Substitutions in a Minibinder Against a TIGR03089 Family Protein

The target was a TIGR03089 family protein from Actinomycetes.

Target sequence: MRAVERTPADLLSSALAADPGRPLVTFYDDATGERVELSVATFANWVAKTANLLQGDLAAAPGGRVALLLPAHWQTAVWLLACASVGAVADVGGDPAAADVVVSGPDTLEAARACSGERVALALRPLGGRFPQPPAGFADYAVEVPSQGDRFAPYAPVDPEEPALIVAGAEYTAAEVVERARADAPGLDLTGPGSRLLSGLPYDTWEGLSAGLYAPLAAGGSVVLCRHLDRLDEDALAKRIESERVTATAR

Starting binder sequence: MSEEEIKREISRILQKLFQILQNLYNDVERAKEETGNEESKEIYKEMLKILQEMMQNVQEIVEELYR

Modelled complex:
Amino acid sequence: MRAVERTPADLLSSALAADPGRPLVTFYDDATGERVELSVATFANWVAKTANLLQGDLAAAPGGRVALLLPAHWQTAVWLLACASVGAVADVGGDPAAADVVVSGPDTLEAARACSGERVALALRPLGGRFPQPPAGFADYAVEVPSQGDRFAPYAPVDPEEPALIVAGAEYTAAEVVERARADAPGLDLTGPGSRLLSGLPYDTWEGLSAGLYAPLAAGGSVVLCRHLDRLDEDALAKRIESERVTATAR
Amino acid sequence: MSEEEIKREISRILQKLFQILQNLYNDVERAKEETGNEESKEIYKEMLKILQEMMQNVQEIVEELYR
């Protein structure tokens, strides 16, 4: 009988307890040549700090709507788990005008200005580097996150039966995210600690979120998350699959 | 070794350095929160400022590699 893993945050807690030093997310951006690798412990550290930013300075409450205007990216994965940790609803590609908090990459800043609540900007630079010129009207995530506490406890317990994610017009409870991620894992060949899924899928569908974050996390495996994979030729992709010890692909 | 491979190796080393600095930052932050000594708190605050500047410098160096 498994311990209670009823929310995405519970999946991360279980991964930490099992092997904090193992790779969880290996991120590539094939437009820039960037490669970043986060262990479970490093990923969880970013999540804890971001969750503290959310419930503290950004005043996100359980059920609060957080619009994520972000590509498939290791930082997006952090925000998804941070929203789950505080009981906020991650609204992927959501309407900023309807959001309590909007989180924007560099290409969606103008659309994000429609949010009358809190506005956070991610430069999406290597290692979480900051904007050279902070966008007016936004908190710069890279400036705010380093000083946040790396130990997190939610102000209120997260209810697994409440909404946690909106993507492609579908709403999921926290429990449904976990259940569907587990159900997807066998079809993605995610079979535990040695499994390593390469994904080039965007985060704007459940399938992309599952392959690129939730299913690997739920299965105790890891993900090689590839942004702009279409810029990589076949020979380079084959080399990456070999060098990263990829065991399955979703693209 | 190609130029791209060299840049990847330098970036990998800098990512390790960044993680060491981040871990140290977190340890110093905890020491600051746990101490009851106000003089020690001021020392820890100065250390945190220096560590944050070092982390920012590493980020800038990695940025230059990918420019």

Nothing was tested at the bench; all structures and effects on binding were computed.

The first candidate was Q56D+Y66F. Binder Gln56 grazed target Arg130, and binder Tyr66 lay against target Gly33, Glu34 and Pro126. In complex with the target, this variant had reduced predicted affinity. Asp56 formed a salt bridge with Arg130, but Phe66 left Pro126, and the binder's Gln19 and Asn26 lost hydrogen bonds. These losses may have outweighed the new charge pair, and the starting design remained the running best.

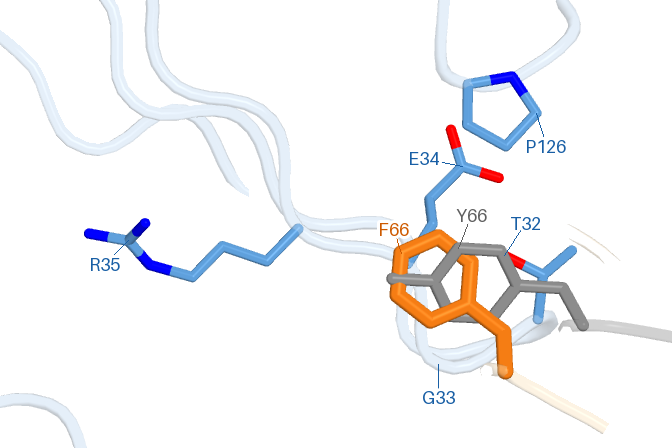
Y66F beside target Gly33, Glu34 and Pro126, with the old side chain gray, the new one orange and target residues blue. Throughout, dashed lines are the polar contacts of just the one model drawn; the description keeps to bonds found in a majority of the models.

Next came E5R+Q15F+Q19L+N26D. Binder Glu5 had no steady partner, whereas Gln15 hydrogen-bonded to the backbone of target Arg35, Gln19 to target Thr42, and Asn26 to target Lys49 and Asp150. Were the binder to take on these substitutions, the predicted result would be a large loss of binding. No reliable complex emerged. Removing the polar groups at 15 and 19 while placing an acid near Asp150 was a plausible cause.

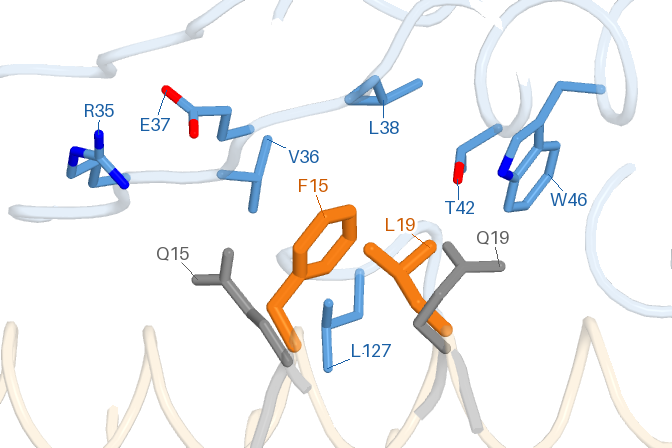
Q15F and Q19L with target Arg35, Val36, Thr42 and Leu127.

In Q19M+N26H+Q52F+Q56D, binder Gln19 and Asn26 again had those polar partners, while Gln52 brushed target Val143 and Pro146 and Gln56 brushed target Arg130. Carrying these substitutions, the binder was predicted to bind better than the running best. Met19 settled against target Asn45 and Trp46, and His26 lay along target Ser147 to Gly149, hydrogen-bonding to the Ser147 backbone. Phe52 covered Arg130, Val143 and Pro146, and Asp56 paired with Arg130. Broader nonpolar packing probably helped, though no single substitution could be credited. All four were carried forward.

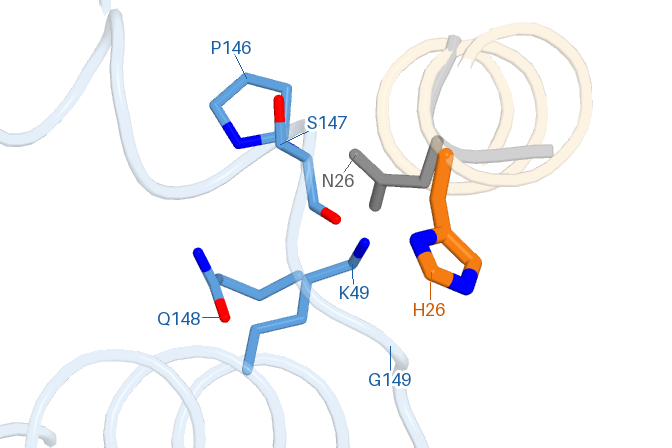
N26H with target Lys49 and Ser147 to Gly149, the old binder laid onto the new pose.

The candidate R8E+S11E+M19W+E63D altered binder Arg8, which bonded to target Tyr28 and Glu244, and Ser11, which skimmed target Arg35. It also replaced Met19, on target Asn45 and Trp46, and Glu63, on target Arg125 and Pro126. This set was predicted to hurt binding. Glu8 faced the like charge of Glu244, Trp19 hydrogen-bonded to Asn45 but left Trp46, and the shorter Asp63 held Arg125 but not Pro126. Charge repulsion and thinner packing were likely contributors.

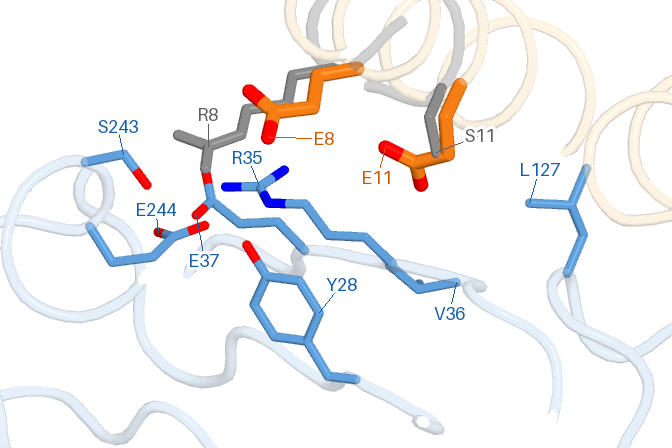
R8E and S11E near target Tyr28, Arg35 and Glu244.

R8Y+F18L+E29S+E60Y replaced the same arginine and binder Phe18, which rested on target Trp46 and Leu127 to Gly129. Binder Glu29 and Glu60 only grazed target Ser147 and Arg125, respectively. Within the binder, these changes left predicted affinity about the same. Tyr8 kept only target Arg35 and Leu18 only Leu127, while Ser29 and Tyr60 offered little. New hydrogen bonds from binder Gln22 and Asn23 to target Lys49 and Asp150 may have compensated. The running best was retained.

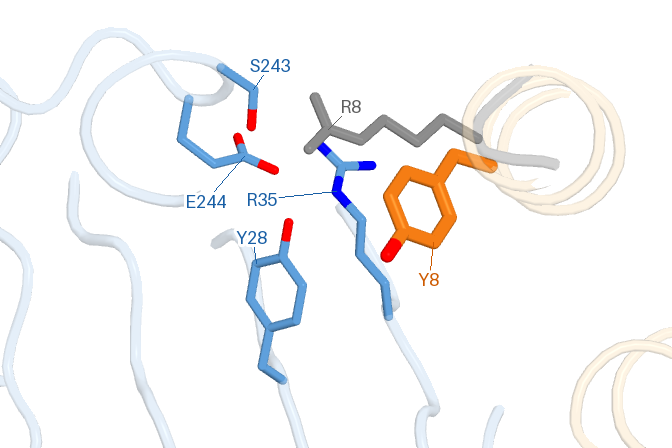
R8Y among target Tyr28, Arg35, Ser243 and Glu244.

In Q15I+Q59Y, the original binder Gln15 leaned on target Leu127, and Gln59 hydrogen-bonded to the backbone of target Leu127, Gly128 and Gly129. The pair was strongly affinity-reducing in the prediction. The binder could not be placed with confidence. A glutamine amide can both donate and accept hydrogen bonds along an exposed loop, and a bulky tyrosine probably could not reproduce that fit, although Ile15 may also have cost something.

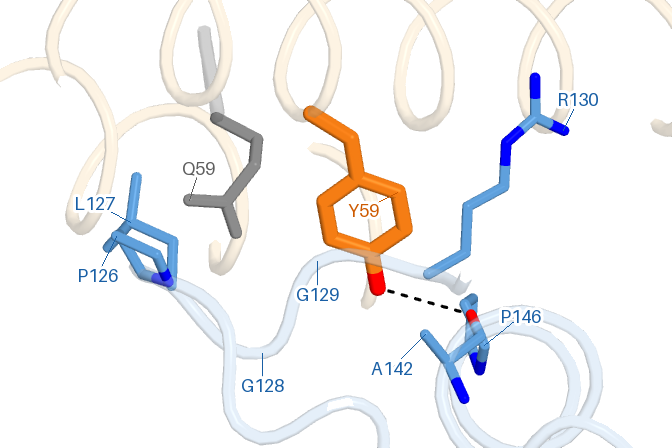
Q59Y at the target loop from Pro126 to Arg130.

Q15N+E29F shortened binder Gln15, on target Leu127, and replaced Glu29, at the fringe of target Ser147. With this pair, the expected result was an improvement in binding. Asn15 kept Leu127 and hydrogen-bonded to the backbone of target Glu37, Phe29 lay against Ser147, and binder Met19 gained target Thr42. Either the bond to the strand or the added aromatic surface could have been responsible. This candidate became the running best.

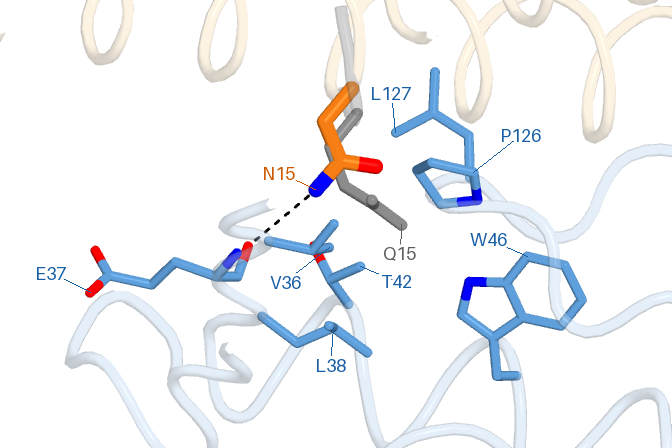
Q15N between target Glu37 and Leu127.

The next candidate was Q22M+N23E+H26Y+Q59E. Binder Gln22 sat on target Trp46 and Pro146, Asn23 was loosely near target Asn45, Lys49 and Asp150, His26 followed target Ser147 to Gly149, and Gln59 held the backbone of the target's Leu127 loop. So substituted, the binder was predicted to bind far worse than the running best. No dependable pose was found. Glutamate has glutamine's shape but normally cannot donate a hydrogen bond to a backbone carbonyl, making position 59 one suspect. Glu23 might also have repelled Asp150.

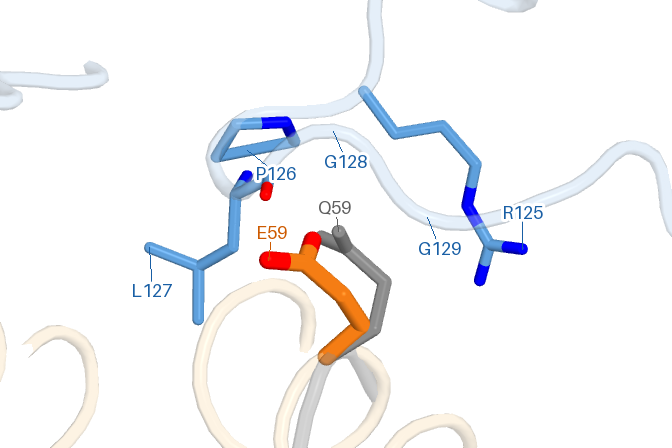
Q59E with target Arg125 to Gly129, the variant laid onto the earlier design's pose.

Q22W+F52W+M55W+Q59F enlarged binder Gln22, Phe52 and Met55, all touching target Pro146, along with the loop-binding Gln59. The combination was predicted to hurt binding severely. The arrangement of the complex was left uncertain. Three tryptophans may have crowded the space around the proline, and phenylalanine had no polar group to offer the loop backbone.

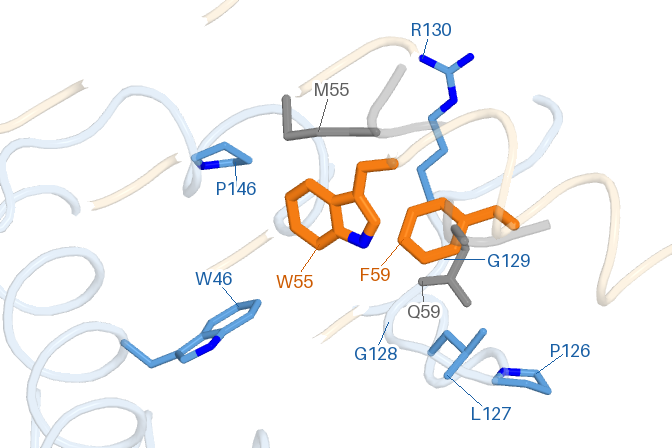
Q59F and M55W near target Trp46, Leu127 to Gly129 and Pro146.

E4T+N23A concerned two peripheral binder residues: Glu4 skimmed target Ser243, and Asn23 skimmed target Asn45, Lys49 and Asp150. These changes did not appreciably alter predicted affinity. Neither new residue had a steady partner, and binder Gln22 and His26 each lost some contact. The original side chains had apparently contributed little, but the running best stayed.

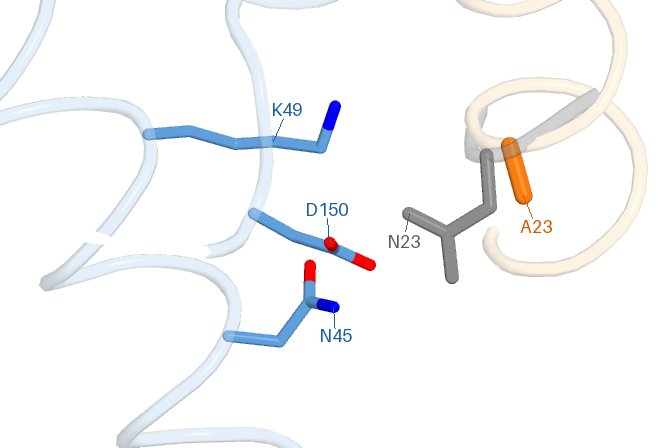
N23A near target Asn45, Lys49 and Asp150.

In R8W+Y66F, binder Arg8 had been bonding to target Tyr28, Ser243 and Glu244, and Tyr66 had been lying along target Gly33 to Arg35, hydrogen-bonded to the Arg35 backbone. In the modelled complex, this variant was sharply affinity-reducing. Trp8 touched only Gly33, Phe66 lacked the hydrogen bond, and the binder's Phe18, Met19 and His26 also lost contacts. Giving up polar links at both positions may have shifted the whole binder.

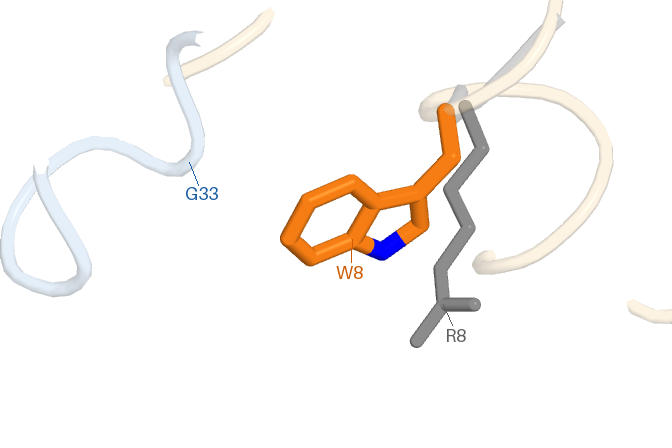
R8W beside target Gly33, the old binder laid onto the new pose.

R8W+L65V combined that arginine substitution with one at binder Leu65, which had no lasting target contact. Were the binder to adopt both, the computed result would be a large loss of binding. No trustworthy pose was obtained. This added suspicion to Trp8, perhaps too bulky where tyrosine had been tolerated, but valine favors helices less than leucine and could have disturbed the binder itself.

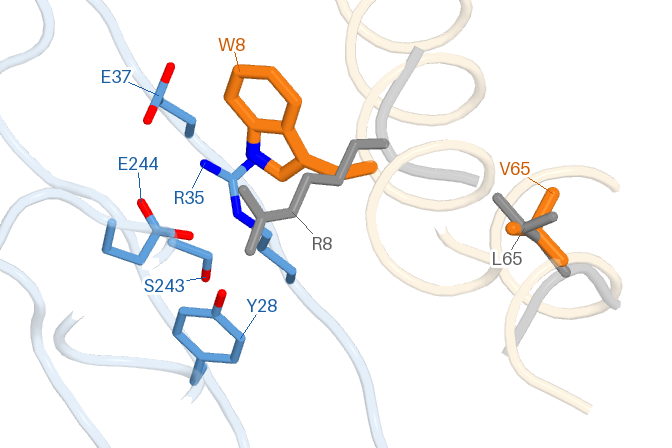
R8W with target Tyr28, Arg35 and Glu244, the variant laid onto the earlier design's pose.

N23K+V58T+Q59L+E63Q replaced binder Asn23, on the rim near target Lys49, and Val58, which grazed target Leu127. It also replaced Gln59, on the target loop backbone, and Glu63, paired with target Arg125. Carrying this set, the binder was expected to bind far worse than the running best. Its placement was unresolved. Leucine could not hydrogen-bond through its side chain, and neutral Gln63 could not form a salt bridge, so two holds on the same loop were presumably weakened together.

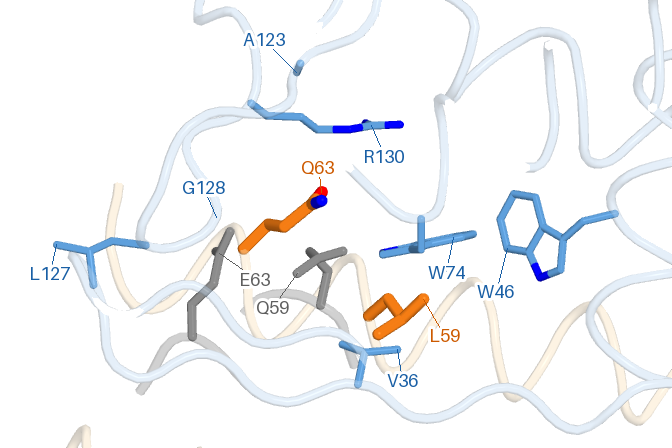
Q59L and E63Q with target Trp46, Leu127, Gly128 and Arg130.

N15Q+Q22M restored glutamine where binder Asn15 met target Glu37 and Leu127, and replaced binder Gln22, on target Trp46 and Pro146. This pair was predicted to leave binding essentially unchanged. Gln15 bonded to the backbone of target Arg35 and Glu37, and Met22 kept both partners and added target Lys49, while the binder's Arg8 and Ser11 lost hydrogen bonds. Either amide thus seemed workable at 15, and methionine acceptable at 22. Neither substitution was carried forward.

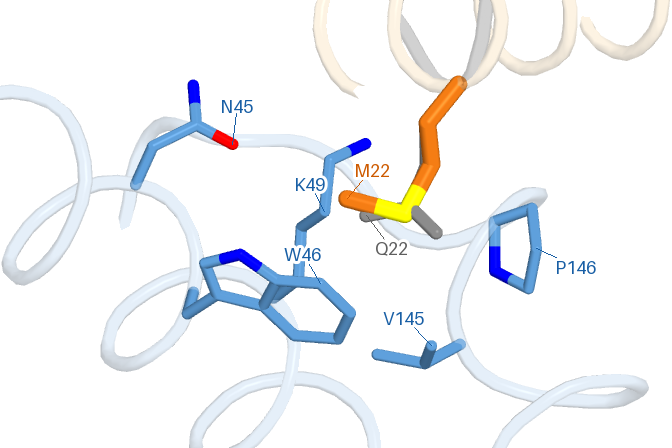
Q22M with target Trp46, Lys49 and Pro146.

In S11Q+F18Q+Y25M+V62L, binder Ser11 had bonded to the target Arg35 backbone, and Phe18 had covered target Trp46, Leu127 and Gly129. Binder Tyr25 had rested on target Pro146 and Ser147, and Val62 on target Pro126 and Leu127. Together, the changes decreased predicted affinity. Gln11 and Gln18 bonded to the backbone of target Glu37 and Leu127, respectively, and Leu62 kept valine's partners, but Gln18 left Trp46 and Met25 left Ser147. Since leucine at 18 had also left Trp46 without a net penalty, placing a polar group on this hydrophobic patch was perhaps the greater problem.

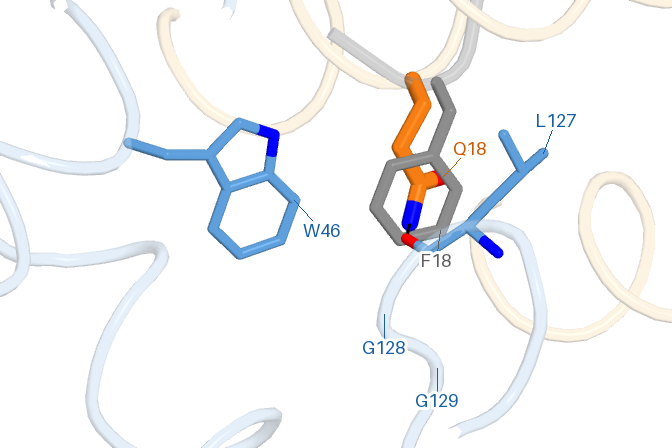
F18Q with target Trp46 and Leu127 to Gly129.

N23R+Y25S+F52Y+Q59I changed binder Asn23 near target Asp150, Tyr25 on target Pro146 and Ser147, Phe52 on target Arg130, Val143 and Pro146, and the loop-binding Gln59. For the complex, this was predicted to be an affinity-reducing combination. Arg23 gained a salt bridge with Asp150, and Tyr52 a hydrogen bond to the Val143 backbone. However, Ser25 scarcely reached Pro146, and Ile59 lay against the loop without hydrogen-bonding to it. The gains apparently did not repay those losses.

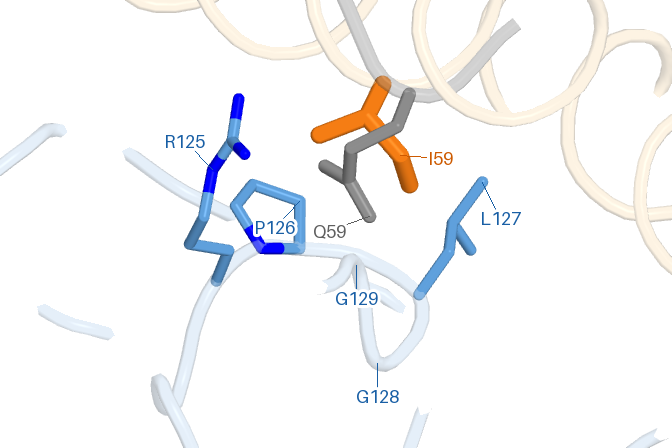
Q59I against target Arg125 to Gly129.

R8A+Y66E removed binder Arg8, linked to target Tyr28, Ser243 and Glu244, and Tyr66, lying along target Gly33 to Arg35. With these substitutions, the predicted result was a loss of binding. Ala8 touched only Arg35. Glu66 preserved the hydrogen bond to the Arg35 backbone but brought a negative charge close to target Glu34. That repulsion and the missing arginine bonds were both reasonable explanations.

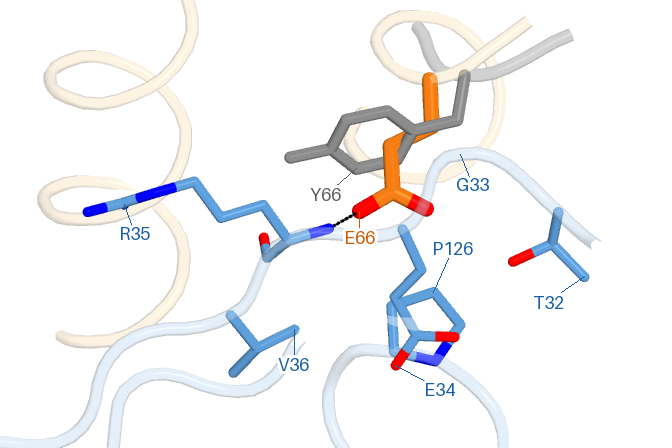
Y66E near target Glu34, Arg35 and Pro126.

The best design overall was therefore Q15N+Q19M+N26H+E29F+Q52F+Q56D. It was predicted to bind far better than the starting design, through a confidently modelled interface.

Final binder sequence: MSEEEIKREISRILNKLFMILQNLYHDVFRAKEETGNEESKEIYKEMLKILFEMMDNVQEIVEELYR

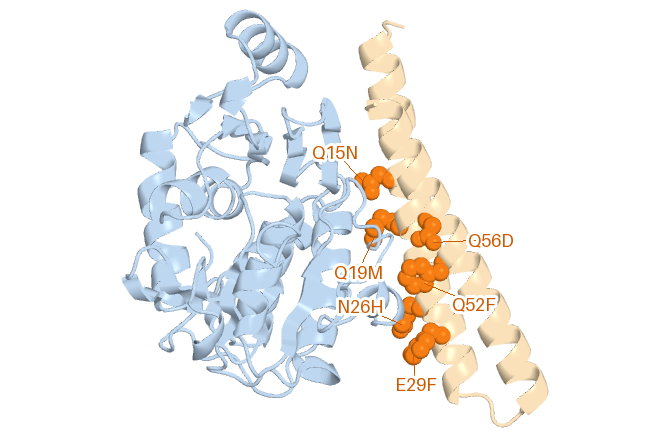
The final complex, with the target pale blue, the binder pale orange and side chains differing from the start as orange spheres.

The predictions favored a binder that combined nonpolar packing with hydrogen bonds to exposed target backbone. On the binder's second helix, Gln59 held the backbone of target Leu127 to Gly129, and every candidate replacing it fared worse, though always alongside other substitutions. Acidic binder residues at 56 and 63 matched target Arg130 and Arg125 on either side, while Val62 rested on target Pro126 and Leu127.

Around target Trp46, Leu127 and Pro146, the favored binder residues were hydrophobic at 18, methionine at 19 and 55, glutamine or methionine at 22, and aromatic at 25 and 52. Binder His26 and Phe29 extended that surface toward target Ser147. Along the target strand from Gly33 to Glu37, the predictions favored binder Ser11, an amide at 15 and Tyr66, with Arg8 reaching target Glu244, although one candidate with Tyr8 did about as well. Binder positions 4, 23 and 60 appeared less demanding. The features to avoid, judging from combined substitutions, were tryptophan at 8 or crowded around target Pro146, nonpolar residues at 15, a polar residue at 18, loss of the ring at 25, and acids facing target Glu34 or Glu244.